# Shaping a minibinder against a Caulobacter YCII-related protein

A phenylalanine on a loop offers a greasy foothold in a largely polar site on the target, a YCII-related domain-containing protein from Caulobacter.

Target sequence: MLYAILCYNDQDLVAGWTKAQDDAVMANLSVVHDRLYAEGKLGPAGRLGFTGSAKTLVKGQEPPVVMDGPYAETKEAMLGFYIIDCASMGEALDVARALGEANPTGAYEIRPLSLYLQGVAVGDQVPQAAE

Starting minibinder, 80 residues: MKLLESILLGDAEIDGNYYKVFGYKLKDDDGKIIYRLMISNPTKYDYTMEDVDSVEEAEKFVDDYLSEEDKEILFEFMKR

Here is the predicted structure of the unmutated complex.
Amino acid sequence: MLYAILCYNDQDLVAGWTKAQDDAVMANLSVVHDRLYAEGKLGPAGRLGFTGSAKTLVKGQEPPVVMDGPYAETKEAMLGFYIIDCASMGEALDVARALGEANPTGAYEIRPLSLYLQGVAVGDQVPQAAE
Amino acid sequence: MKLLESILLGDAEIDGNYYKVFGYKLKDDDGKIIYRLMISNPTKYDYTMEDVDSVEEAEKFVDDYLSEEDKEILFEFMKR
């Protein structure tokens, strides 16, 4: 069964990491990623740019409006995601706990996928650390 | 540290690798403004990051990755 892990963190905190601090977090996360990959549990994952790099298309009028920035400005923003293949929510929470030990700030929101459209392979398939 | 502003400056494909160039405007705890550039290769789990003090330093860091149009966006980003 597929679960999304939505990774939230404080952008001020994450942006303030030195390269060495960011590399250490990435290295710790990579241990968890490699284990999940070897177990066939790691689906698509990604690290997002900060919300200032976003564009928002507001629907409901003609033409739709394009705005700079995220739809909602928040102190803790979604900065990454994982799709994981787990037997249960309990297992998905255990994965989230392991990720949180590697990256202890912010929060993980775990939601079961009600629909999954795999699509075609795009770009490459190397897992990305979530923030 | 405070993130005052972030921007996607541009993308590049070089020899089958995809890169994204981000710009960050930060304020440290002493109130000093810091401009930080990041060139990410998400496909190789790799990136480079550098704090830049001048347009010349910024241009040298991003030269192979940004179009001239996108470099102008970077320079305006740093003038504010």

Nothing here is measured in a lab: all structures and outcomes are computed predictions.

At the start, the binder's Leu3, Ser6 and Tyr24 gather around that phenylalanine, Phe50. Binder Tyr45 and Tyr47 face a target helix carrying Lys19, Asp22, Asp23 and Met26. Every swap is made in the binder, on the best design so far.

## Round 1: E50K

Binder Glu50, on strand 4, has no lasting target contact. How does E50K fare against the starting design?

It is predicted to fare better and is kept. Lys50 finds no partner either, though binder Thr43 now meets target Gly123. Any benefit of reversing the charge seems indirect.

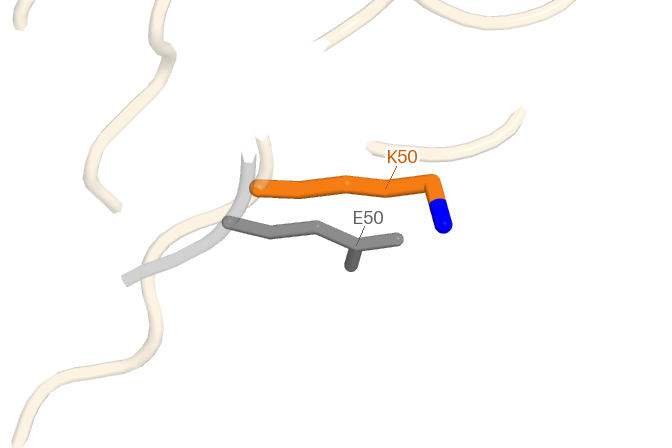
E50K, with the old side chain gray and the new one orange; target residues, blue in other close-ups, are too distant to draw. Only one of the repeated predictions is pictured each time, with dashes for its possible hydrogen bonds; a bond that most other predictions lack is treated as absent in the text.

## Round 2: L3F, I7M and K44L

On strand 1, Leu3 touches target Gln11, Ala15 and Phe50 and makes a backbone hydrogen bond to Asp12, while Ile7 grazes target Gly52 and Ser53. The binder's loop residue Lys44 has no steady partner. How does this variant stack up against the best design so far?

Far behind in predicted binding, so it is dropped. No reliable bound arrangement emerges. Phenylalanine may crowd the leucine's space, but no swap is tested alone.

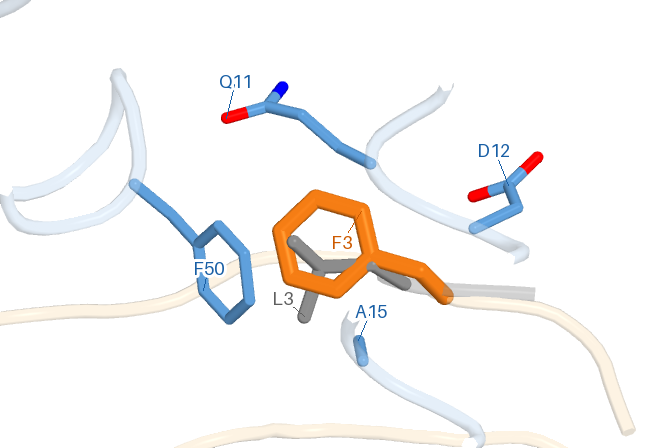
L3F overlaid on the earlier pose, beside target Gln11, Asp12, Ala15 and Phe50.

## Round 3: K2R and L3V

On strand 1, Lys2 rests against target Asp12, and Leu3 spans target Gln11, Ala15 and Phe50. What do these swaps do to binding?

Predicted binding weakens, and both are dropped. Arg2 still meets Asp12, but Val3 loses Ala15. The binder shifts, and its Ser6 leaves target Phe50. Valine may be too short here, though arginine could share the blame.

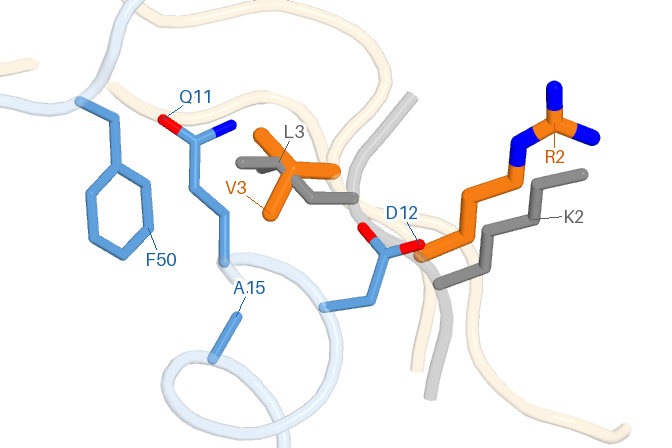
L3V and K2R, with target Gln11, Asp12, Ala15 and Phe50.

## Round 4: T43Y, K71L and F77L

Thr43, in a binder loop, touches target Gly123, while Lys71 and Phe77 on binder helix 2 lack steady contacts. Would you agree that this variant binds better than the best design so far?

Yes, it is predicted to, and all three swaps carry forward. Tyr43 stays against Gly123, binder Lys2 gains a salt bridge to target Asp12, and binder Tyr45 engages target Asp22 and Asp23. The larger ring may steady its loop, although this round cannot assign credit.

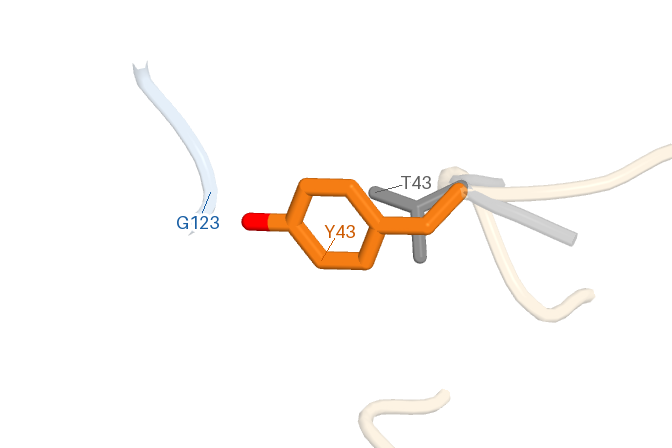
T43Y beside target Gly123.

## Round 5: M38K and F75Y

Neither Met38 on binder strand 3 nor Phe75 on helix 2 holds a target contact. Do these swaps disrupt association?

No, modelled association improves, and both are kept. Tyr75 makes no steady contact, and Lys38 sits near target Arg47, where like charges should repel. The contacts do not explain the gain.

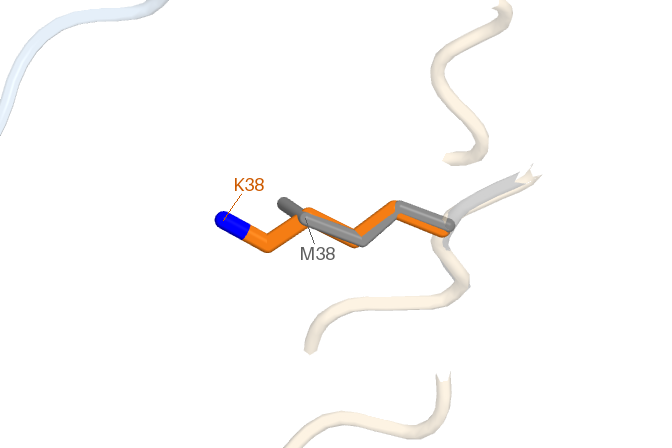
M38K, with no target residue near enough to draw.

## Round 6: S6Y

Ser6, on strand 1, touches target Phe50 and hydrogen-bonds to the backbone of Gly52. How does S6Y fare against the best design so far?

About equally in the prediction, so serine stays. Tyr6 lies across target Gly49, Phe50, Gly52 and Ser53 but lacks the hydrogen bond. Broader contact may simply offset that loss.

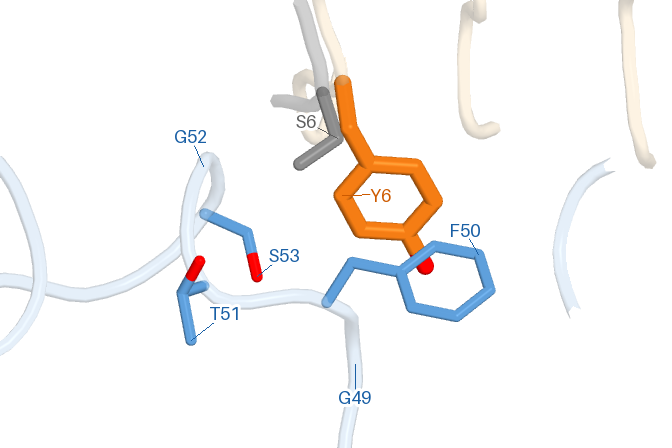
S6Y with the target stretch from Gly49 to Ser53.

## Round 7: L26Y and K44M

Leu26, on strand 2, only brushes target Ala15, and binder Lys44 has no regular partner. Where does this variant stand on binding?

It is computed to fall far behind and is discarded. The binder can no longer be placed with confidence, so contacts cannot show whether the bulkier ring or the lost charge is responsible.

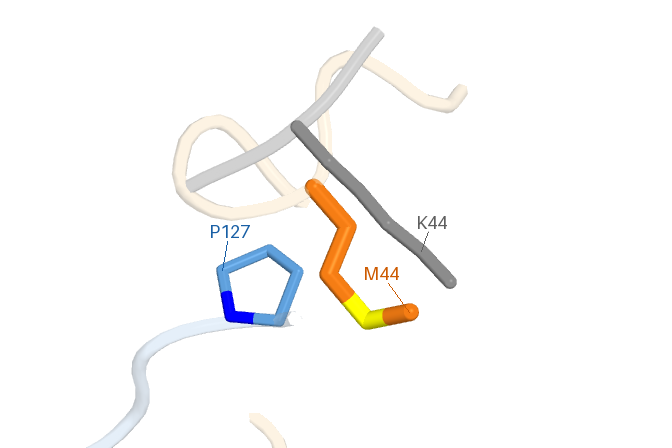
K44M overlaid on the earlier pose, near target Pro127.

## Round 8: Y45F

The binder's loop residue Tyr45 lies against target Asp22, Asp23 and Met26, hydrogen-bonding to the side chains and backbones of both aspartates. What follows from removing its hydroxyl?

Predicted binding becomes weaker, so tyrosine stays. Phe45 retains only the Met26 contact. Because the rings are otherwise alike, the hydroxyl's hydrogen bonds are the likely difference.

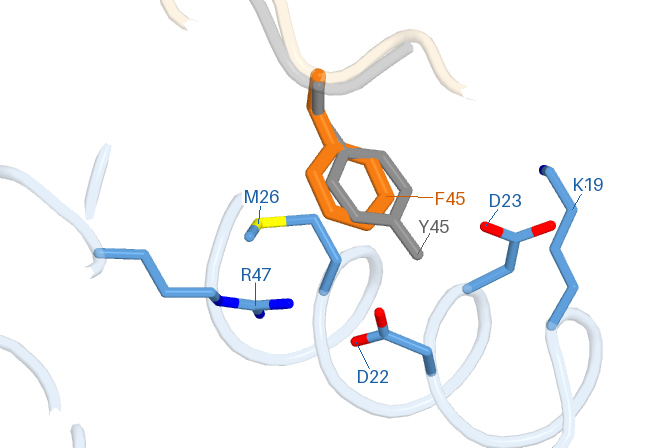
Y45F among target Lys19, Asp22, Asp23, Met26 and Arg47.

## Round 9: M1H and M49T

Met1, at the binder's tip, touches target Gly16, and Met49 on strand 4 skims target Trp17, Thr18 and Lys19. Is it fair to call this variant a better binder?

No, it is predicted to be far worse and is dropped. His1 still touches Gly16, while Thr49 has no lasting contact. Such modest changes do not account for so large a fall.

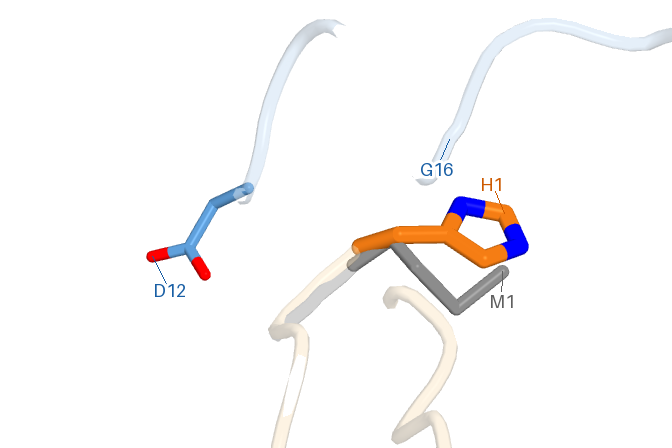
M1H beside target Asp12 and Gly16.

## Round 10: Y43S and L77F

Tyr43 leans from its loop onto target Gly123, while Leu77 on binder helix 2 has no steady contact. Does this pair disturb association?

Yes, modelled association suffers, and neither swap is kept. Ser43 only grazes target Gln125, and Phe77 finds no partner. Binder Asp46 gains a salt bridge to target Lys19, but binder Tyr45 loosens its hold on target Asp22, which may matter more.

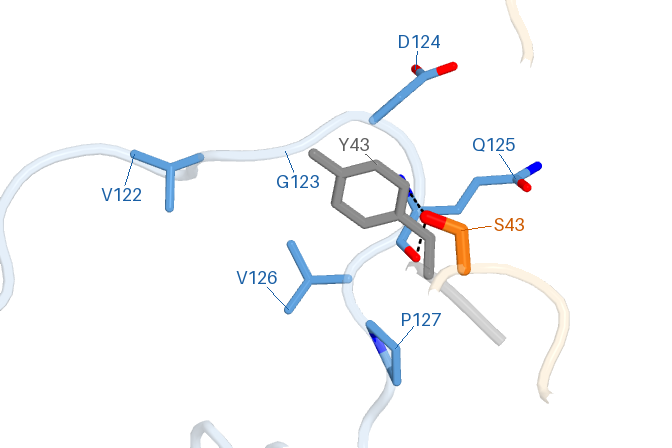
Y43S with the target stretch from Val122 to Pro127.

## Round 11: Y43S

Here Tyr43, the binder's contact with target Gly123, changes alone. How does the variant fare against the best design so far?

It is predicted to fare worse, so tyrosine remains. Ser43 lightly touches target Asp124, Gln125 and Val126. The salt bridge to target Lys19 reappears, but binder Tyr45 loses hydrogen bonds to target Asp22 and Asp23. With round 4, this suggests that Tyr43 helps position Tyr45.

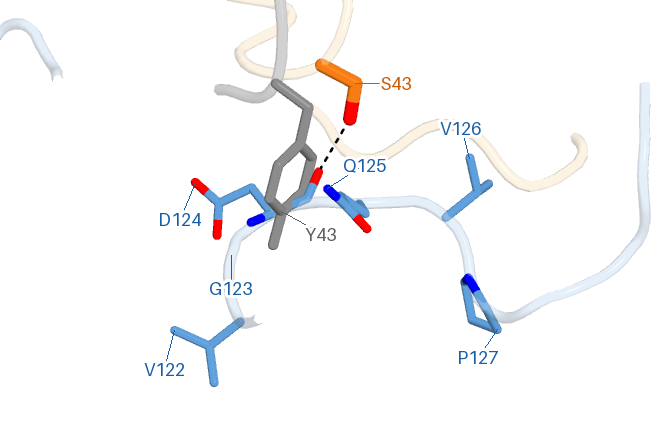
Y43S alone, near target Gly123, Asp124, Gln125 and Val126.

## Round 12: Y24W and M49I

Tyr24, on strand 2, rests on target Phe50, and binder Met49 skims target Trp17 through Lys19. How does this variant stack up on binding?

Roughly level in the prediction, and it is not adopted. Trp24 keeps Phe50 and adds target Ala15, while Ile49 settles against Lys19. Binder Tyr18 loses its contact with target Gln125. Both swaps seem tolerated, unless their effects cancel.

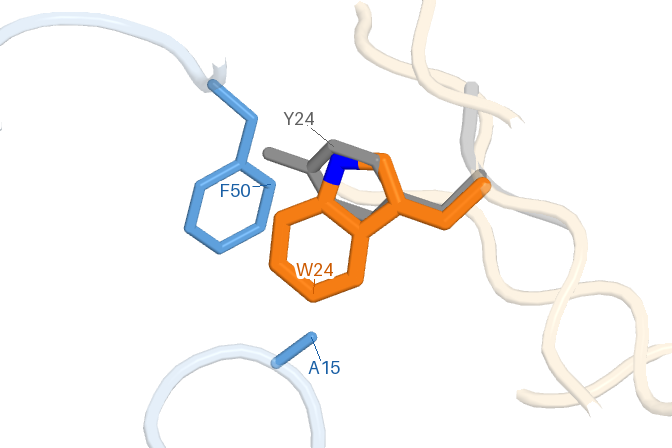
Y24W with target Ala15 and Phe50.

## Round 13: F22Q

Phe22, on strand 2, makes glancing contact with target Gly49 and Ser53. What consequence does F22Q have for binding?

Computed binding weakens, and the swap is dropped. Gln22 brushes only Gly49, and binder Ser6 loses its hydrogen bond to target Gly52. The ring may brace neighbouring contacts in a way that flexible, polar glutamine cannot.

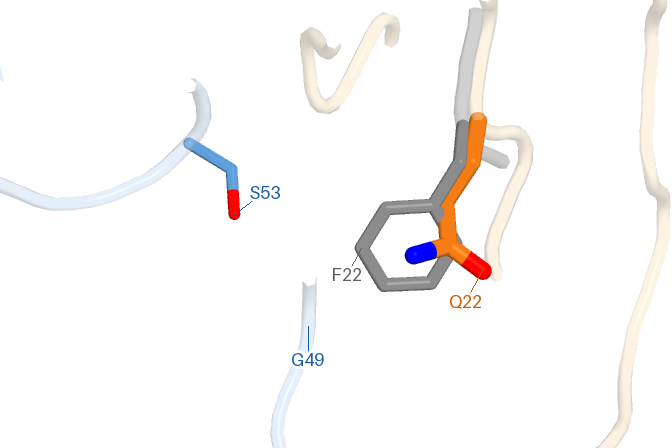
F22Q near target Gly49 and Ser53.

## Round 14: Y45I and Y47W

Binder Tyr45 engages target Asp22, Asp23 and Met26. Tyr47, on strand 4, lies against target Lys19 and hydrogen-bonds to Asp22. Would you agree that replacing both gives a better binder?

No, predicted binding is far worse, and both tyrosines stay. Ile45 has no lasting contact, and Trp47 touches Asp22 and Met26 without a hydrogen bond. Losing both hydroxyls probably leaves the acidic patch poorly matched, though each swap's share is unknown.

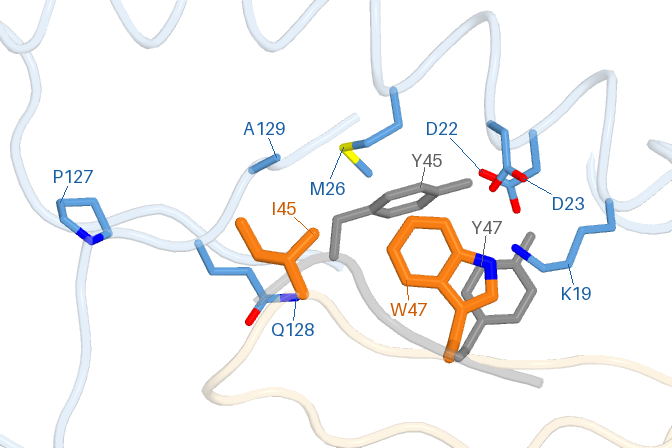
Y45I and Y47W, with target residues including Lys19, Asp22, Asp23 and Met26.

## Round 15: L8F and K44T

Leu8, on strand 1, just reaches target Ser53, and Lys44 sits unpartnered in its binder loop. Do these swaps disrupt association?

Yes, it is predicted to weaken, and both are dropped. Binder Phe8 and Phe22 press against Ser53, but binder Tyr45 loses hydrogen bonds to target Asp22 and Asp23. Threonine next door may unsettle the loop, although its effect is not isolated.

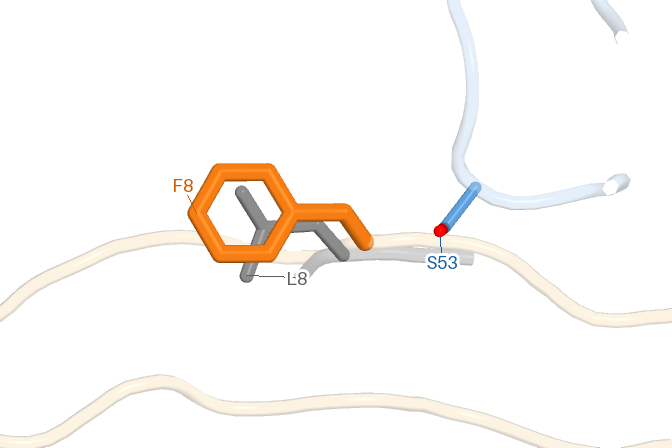
L8F beside target Ser53.

## Round 16: N17Y

Asn17, on strand 2, grazes target Gln125. How does N17Y fare against the best design so far?

About equally, as computed, so asparagine stays. Tyr17 makes no steady contact, and binder Tyr18 leaves Gln125. This edge of the interface appears to contribute little.

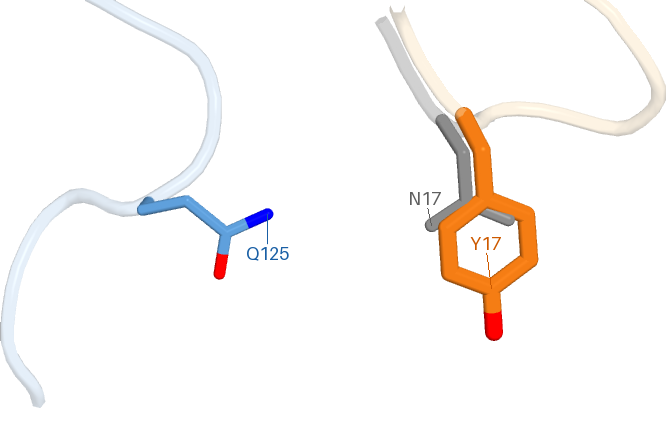
N17Y near target Gln125.

## Round 17: Y45G

This swap removes the binder loop's side chain that engages target Asp22, Asp23 and Met26. Where does it stand against the best design so far?

Far behind in predicted binding, and it is discarded. Gly45 holds no target contact. Since phenylalanine costs less, the ring probably contributes alongside the hydroxyl, and glycine may also loosen the loop.

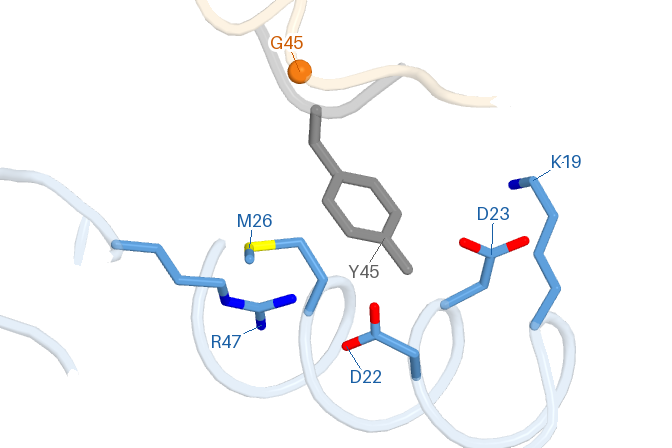
Y45G among target Lys19, Asp22, Asp23, Met26 and Arg47.

## Round 18: L3M and Y18D

Leu3, on strand 1, touches target Ala15 and Phe50, and Tyr18, on strand 2, meets target Gln125. What happens to binding when both change?

It is expected to weaken, and neither swap is kept. Met3 retains Phe50 and the backbone bond to target Asp12 but loses Ala15. Binder Asp18 sits near the like-charged target Asp124. Poorer fit, repulsion or both could be responsible.

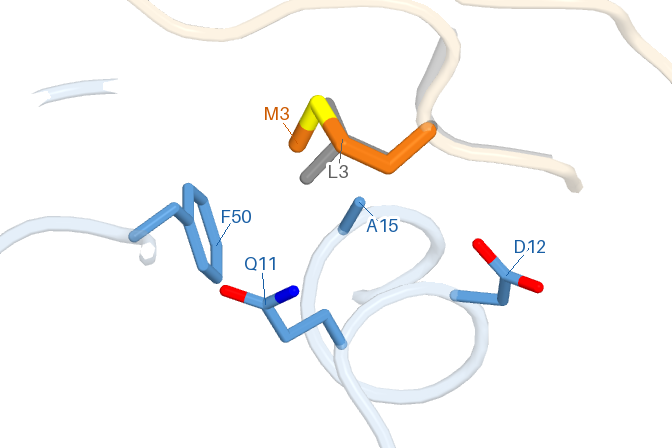
L3M with target Gln11, Asp12, Ala15 and Phe50.

## The resulting design

The best design overall comes from round 5 and carries E50K, T43Y, K71L, F77L, M38K and F75Y. It is predicted to bind far better than the start, with a confidently modelled interface.

Final sequence: MKLLESILLGDAEIDGNYYKVFGYKLKDDDGKIIYRLKISNPYKYDYTMKDVDSVEEAEKFVDDYLSEEDLEILYELMKR

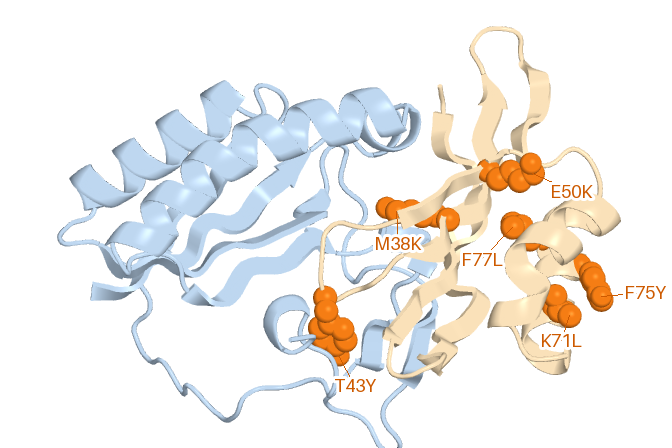
The whole final complex, with the target pale blue, the binder pale orange and the side chains that differ from the start as orange spheres.

## What this target wants from a binder

At target Asp22, Asp23 and Met26, the predictions favor a ring with a hydrogen-bonding tip. Binder Tyr45 supplies both and is the best-supported anchor. Binder Tyr47 adds a bond to Asp22, and Tyr43 appears to hold the loop in place better than a small side chain does.

Around target Ala15 and Phe50, they favor a close hydrophobic fit, with leucine at binder position 3 and aromatic rings at 22 and 24. Serine suffices at position 6, and extra bulk there brings no predicted gain.

The predictions argue against trimming binder Tyr43 or Tyr45, or exchanging Phe22 for glutamine. Every variant that replaces binder Leu3 or Lys44 also falls behind, as does the one placing an acid beside target Asp124. Those swaps always come with others, so they are grounds for caution rather than firm rules.